The target was a DUF3126 family protein: MKPDEIKKLDAYFKRVINPQAIVKARPRKDDSAEVYLGDEFLGVVYIDDEDGDRSYNFSMAILEVDL

The starting antibody Fv, with VH and VL each numbered sequentially: VH: EVQLVESGGGLVQPGGSLRLSCAASGFIKKNGYTHWVRQAPGKGLEWLGEILIAIGELDYADSVKGRFTISADTSKNTAYLQMNSLRAEDTAVYYCAREDGLTTEYTRIYWGQGTLVTVSS VL: DIQMTQSPSSLSASVGDRVTITCRASQDIDDDLAWYQQKPGKAPKLLIYSTDILASGVPSRFSGSGSGTDFTLTISSLQPEDFATYYCQQDYWLPLTFGQGTKVEIK

All structures and binding outcomes described here were predicted by computation, and none came from an assay.

## Variant 1: VH Asn31 to Phe and Ile55 to Arg

The starting Fv served as the template, the best design so far, against which a variant was judged. Swapping VH Asn31 to Phe in CDR-H1 and VH Ile55 to Arg in CDR-H2 was predicted to be very harmful. Asn31 had rested against target Phe41, and Ile55 against target Val44 and Ala61. The variant could not be placed reliably on the target. A charged arginine plausibly suited that nonpolar patch poorly, but its effect could not be separated from that of the bulky phenylalanine.

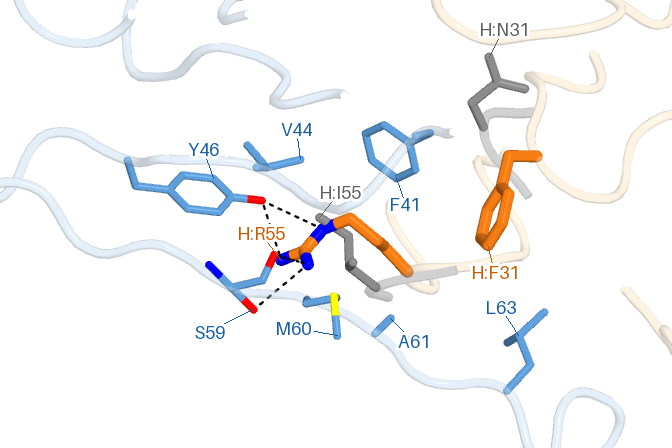
VH Asn31 to Phe and Ile55 to Arg, with old side chains gray, new ones orange, and target residues including Phe41, Val44 and Ala61 blue. In every panel, a dashed line is a polar contact in that particular model; the discussion ignores those that don't recur across predictions.

## Variant 2: VH His35 to Tyr and VL Leu94 to Ile

With VH His35 changed to Tyr in CDR-H1 and VL Leu94 to Ile in CDR-L3, the Fv was predicted to bind more weakly. Both original residues lay by target Arg28, the leucine packed against it and the histidine just grazing it. No dependable binding arrangement emerged, so crowding by the larger ring or the differently branched isoleucine remained conjecture.

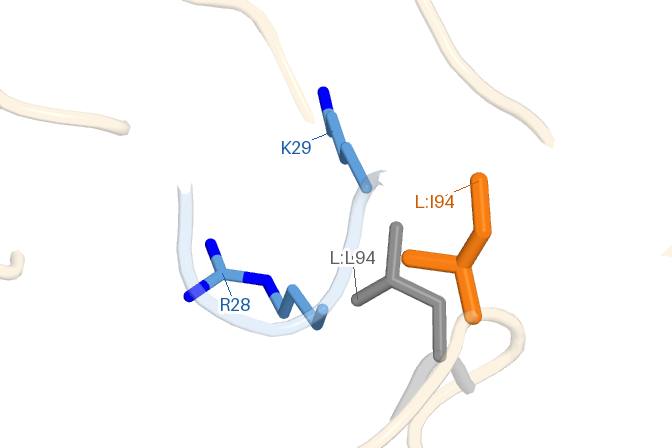
VL Leu94 to Ile beside target Arg28 and Lys29.

## Variant 3: VH Thr103 to Val

Swapping VH Thr103 to Val in CDR-H3 was predicted to be harmless, with no clear gain. Threonine had made no lasting contact, whereas valine, with a methyl in place of the hydroxyl, lay against target Tyr36 and formed a backbone hydrogen bond with target Lys24. The added contacts did not translate into a better design, and the template stayed unchanged.

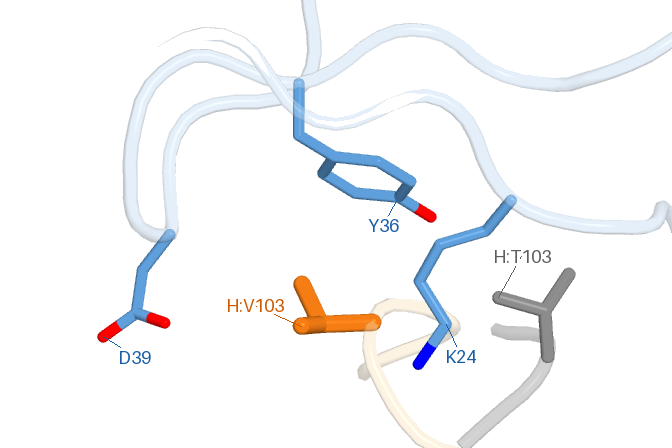
VH Thr103 to Val near target Lys24, Tyr36 and Asp39, with the old binder overlaid on the new pose.

## Variant 4: VH Asn31 to Met and Tyr33 to Arg

Two CDR-H1 swaps, VH Asn31 to Met and Tyr33 to Arg, left predicted binding about the same. Methionine preserved the contact with target Phe41. Arginine gave up the tyrosine's hydrogen bond to target Arg26 and brought positive charge close to target Arg26 and Arg28. VH Glu50 also lost its salt bridge to target Lys29. The contacts did not explain why these apparent costs were tolerated, and neither swap was kept.

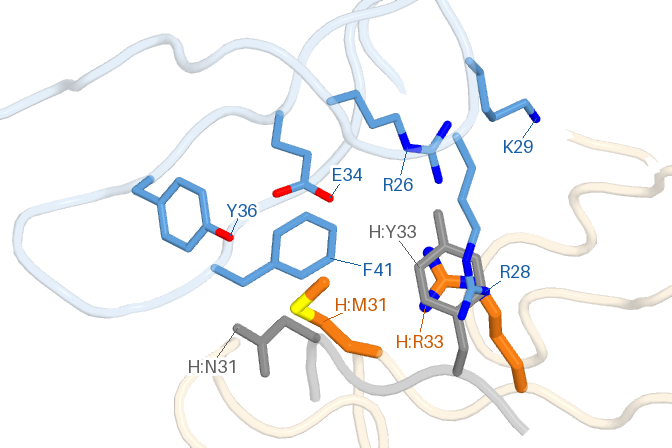
VH Asn31 to Met and Tyr33 to Arg among target residues including Arg26, Arg28 and Phe41.

## Variant 5: VH Ala54 to Pro and Asp59 to Asn

Pairing VH Ala54 to Pro with VH Asp59 to Asn, both in CDR-H2, was predicted to be harmful. Proline settled against target Ala61 and Leu63, where alanine had only brushed the surface. However, the salt bridge from Asp59 to target Lys29 became a hydrogen bond from a neutral amide, and VH Glu50 lost its bridge to the same lysine. The lost charge pairing may have outweighed the new contacts, which included a bridge from VH Lys29 to target Glu40, though proline could also have strained the loop.

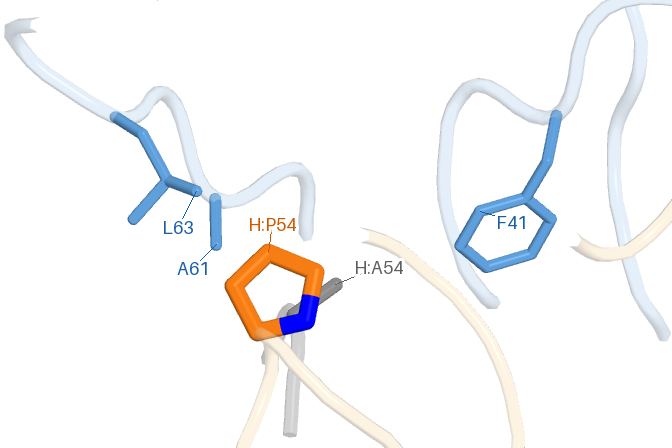
VH Ala54 to Pro beside target Phe41, Ala61 and Leu63.

## Variant 6: VH Asn31 to Lys

A variant carrying only VH Asn31 to Lys was predicted to bind more weakly. Asparagine had leaned on target Phe41, but the new complex was too uncertain to assign contacts. Since the similarly long methionine had been tolerated in variant 4, albeit alongside another swap, charge seemed a likelier cause than length.

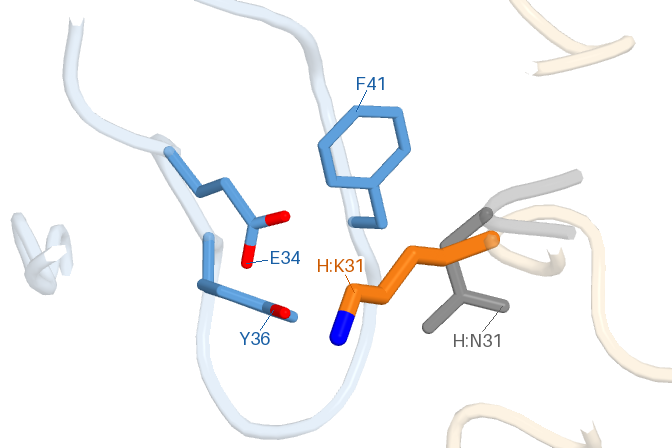
VH Asn31 to Lys near target Glu34, Tyr36 and Phe41.

## Variant 7: VH Ile28 to Thr and VL Trp93 to Arg

Together, VH Ile28 to Thr in CDR-H1 and VL Trp93 to Arg in CDR-L3 were predicted to be harmless. Neither residue at VH position 28 engaged the target consistently. Tryptophan had lain against target Arg28 and Asp30, which arginine only skimmed, while VH Tyr33 gained contact with target Lys29. The large indole ring therefore appeared dispensable, but the pair offered no advantage and was not adopted.

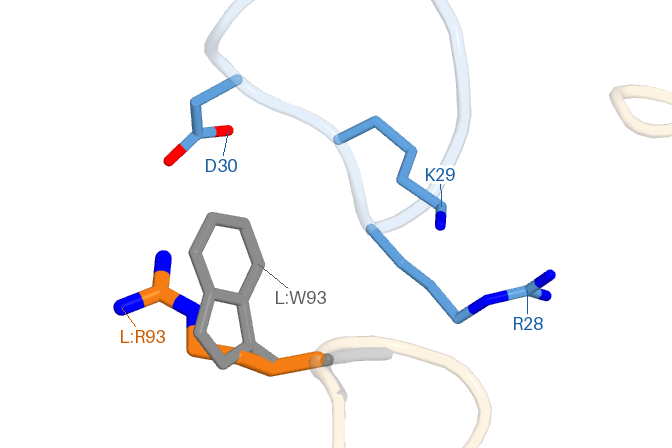
VL Trp93 to Arg beside target Arg28, Lys29 and Asp30.

## Variant 8: VH Ile55 to Leu

The single swap of VH Ile55 to Leu was predicted to be helpful. Leucine retained the contacts with target Val44 and Ala61 and also reached target Ser59, although VL Asp91 eased away from target Arg28. The two side chains have the same atoms, but leucine branches one carbon farther from the backbone, a shape that probably fitted this largely nonpolar patch better. This variant became the template.

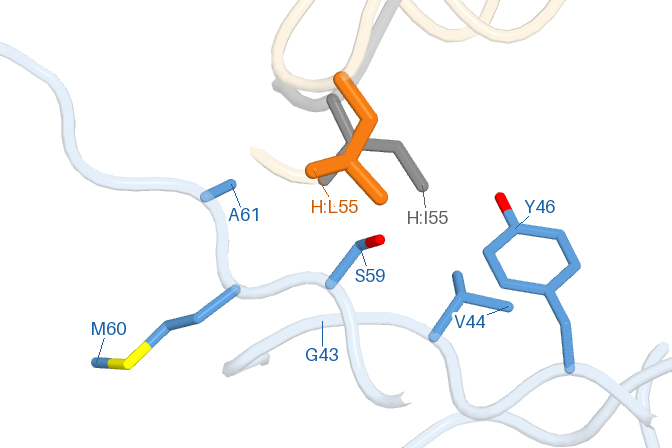
VH Ile55 to Leu with target residues including Val44, Ser59 and Ala61.

## Variant 9: VH Leu52 to His and VL Leu94 to Val

Predicted binding hardly moved when VH Leu52, in CDR-H2, went to His and VL Leu94 to Val. Histidine, like the leucine before it, made only glancing contacts around target Arg26. The shorter valine surrendered most of the packing against target Arg28 and Lys29. VH Leu55 also lost target Ser59 and Ala61, and VH Glu57 its salt bridge to target Lys29. These losses left the neutral outcome unexplained, and the template was retained.

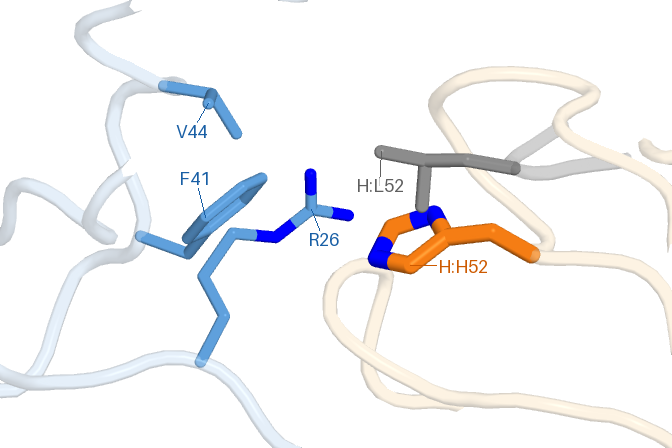
VH Leu52 to His near target Arg26, Phe41 and Val44.

## Variant 10: VH Leu55 to Ser

Changing VH Leu55 to Ser was predicted to be harmful. Leucine had spanned target Val44, Ser59 and Ala61, while serine scarcely reached Ala61. A hydrogen bond that VH Asn31 made to target Tyr36 in the template also disappeared. A small polar side chain apparently could not replace the hydrocarbon surface that covered this patch.

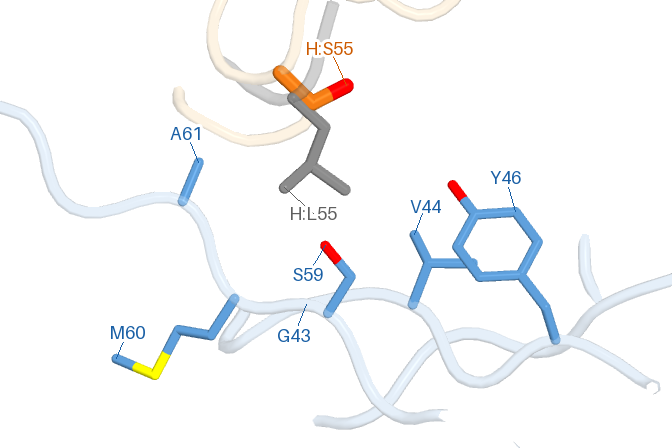
VH Leu55 to Ser with target residues including Val44, Ser59 and Ala61.

## Variant 11: VH Lys30 to Arg and VL Trp93 to Arg

The Fv combining VH Lys30 to Arg in CDR-H1 with VL Trp93 to Arg was predicted to bind more weakly. Lysine had stretched across target Phe41 and Leu63. Its replacement kept Leu63 and formed a salt bridge with target Asp66, but lost Phe41. In VL, tryptophan's packing along target Arg28, Lys29 and Asp30 dwindled to light contact. The tolerance of that swap in variant 7 cast suspicion on VH Arg30, although neither was tested alone.

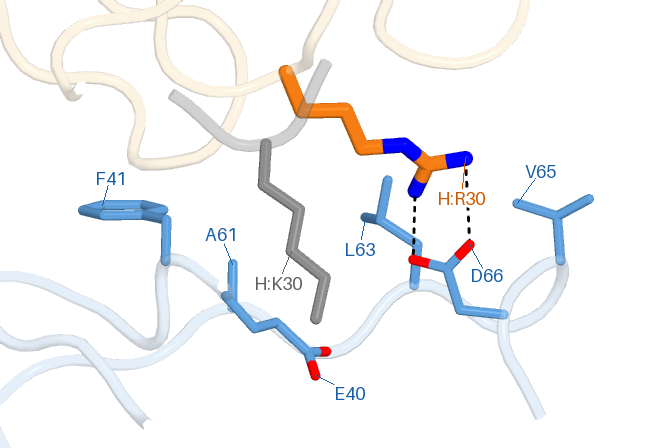
VH Lys30 to Arg with target residues including Phe41, Leu63 and Asp66.

## Variant 12: VH Lys30 to Arg and VL Asp91 to Asn

VH Lys30 to Arg, this time joined by VL Asp91 to Asn in CDR-L3, was predicted to be harmful. Arginine lost target Phe41 and only grazed target Leu63. Asparagine packed against target Arg28 and hydrogen-bonded to it, where the template's aspartate had made little contact. The repeated loss of Phe41 suggested that lysine fitted better at VH position 30, but removing a negative charge near Arg28 may also have mattered.

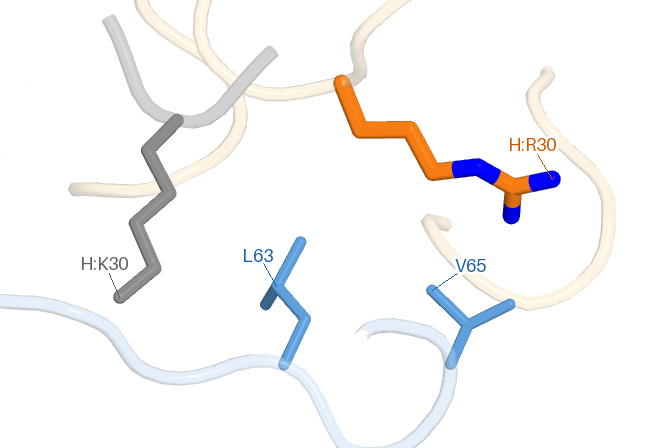
VH Lys30 to Arg near target Leu63 and Val65, with the old binder overlaid on the new pose.

## Variant 13: VH Glu99 to His

Weaker binding was predicted for VH Glu99 to His in CDR-H3. Glutamate had formed a salt bridge with target Arg28, whereas histidine, mostly uncharged at neutral pH, found no stable partner. VH Asn31 also lost its hydrogen bond to target Tyr36. New packing elsewhere, including VH Leu55 against target Met60 and VH Leu102 against target Glu34, seemingly could not make up for these polar interactions.

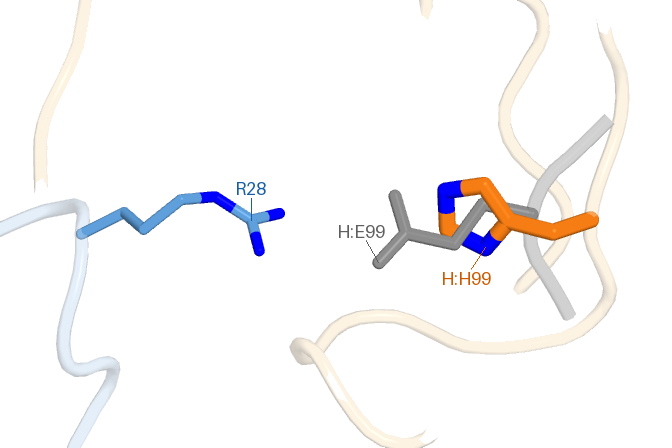
VH Glu99 to His beside target Arg28.

## Variant 14: VH Leu55 to Val and VL Leu94 to His

With VH Leu55 swapped to Val and VL Leu94 to His, the Fv was predicted to bind far more weakly. The VH leucine had covered target Val44, Ser59 and Ala61, and the VL leucine had lain along target Arg28 and Lys29. No trustworthy model of the complex resulted. Valine may have been too short and histidine a poor partner for the basic loop, but their contributions could not be separated.

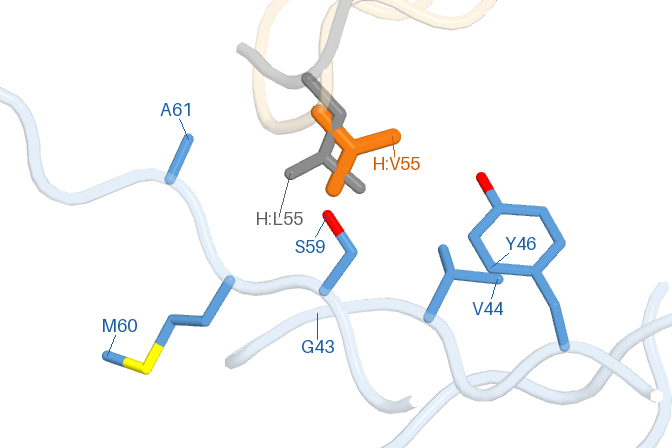
VH Leu55 to Val with target residues including Val44, Ser59 and Ala61.

## Variant 15: VH Gly101 to His and VL Trp93 to Arg

Combining VH Gly101 to His in CDR-H3 with VL Trp93 to Arg was predicted to be helpful. Neither glycine nor histidine held a steady contact, and arginine replaced tryptophan's packing along target Arg28, Lys29 and Asp30 with a faint touch on Arg28. The new interactions appeared at VH Thr104, which made a backbone hydrogen bond with target Lys24 and rested against target Tyr36. An indirect adjustment of CDR-H3 was plausible, though neither swap could be credited alone. Both entered the template.

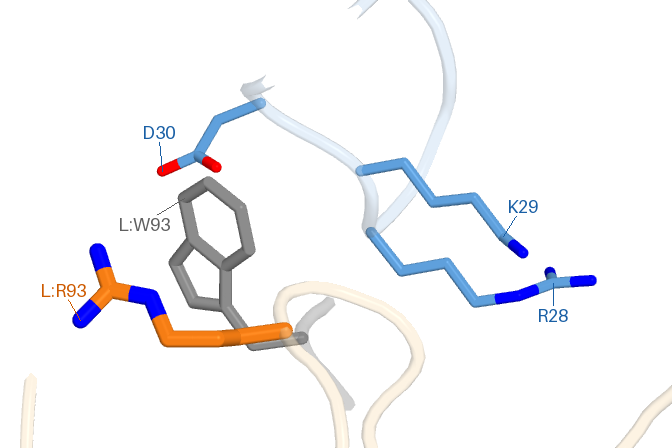
VL Trp93 to Arg beside target Arg28, Lys29 and Asp30.

## The final design and the target's preferences

Variant 15 was the best overall, carrying VH Ile55 to Leu, VH Gly101 to His and VL Trp93 to Arg. It was predicted to bind far more tightly than the starting Fv, with moderate confidence in the modelled interface.

Its sequence was: VH: EVQLVESGGGLVQPGGSLRLSCAASGFIKKNGYTHWVRQAPGKGLEWLGEILIALGELDYADSVKGRFTISADTSKNTAYLQMNSLRAEDTAVYYCAREDHLTTEYTRIYWGQGTLVTVSS VL: DIQMTQSPSSLSASVGDRVTITCRASQDIDDDLAWYQQKPGKAPKLLIYSTDILASGVPSRFSGSGSGTDFTLTISSLQPEDFATYYCQQDYRLPLTFGQGTKVEIK

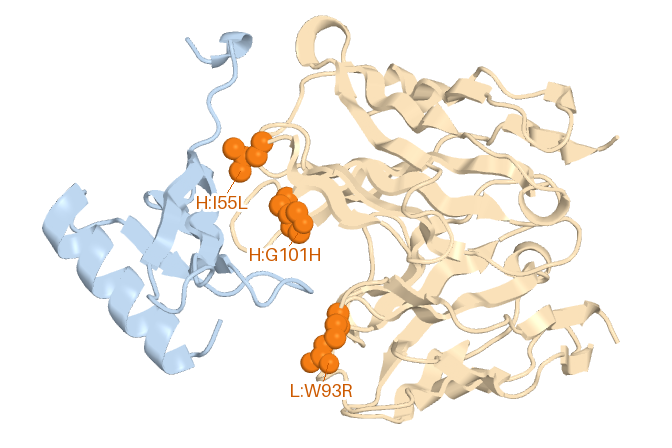
The final complex, with the target pale blue, the binder pale orange and side chains that differ from the start as orange spheres.

The predictions favored acidic side chains around the target's basic loop. VH Glu50, Glu57, Asp59 and Glu99 between them formed salt bridges with target Arg26, Arg28 and Lys29, while VL Leu94 and Leu96 supplied nonpolar packing. Replacing VH Glu99 was predicted to be harmful, as were pairs that neutralized VH Asp59 or VL Asp91. Keeping the acids seemed more important than excluding nearby positive charge, since arginine could be accommodated at VH position 33 and VL position 93.

On the nonpolar surface, the predictions preferred leucine at VH position 55 over isoleucine or serine, and strongly disfavored pairs containing valine or arginine there. They also favored keeping VH Lys30, which finally lay across target Phe41, Ala61 and Leu63 and paired with target Asp66, and a neutral residue at VH position 31, where asparagine hydrogen-bonded to target Glu34 and Tyr36. The swaps to avoid in that loop were Asn31 to Lys and, less certainly, Lys30 to Arg.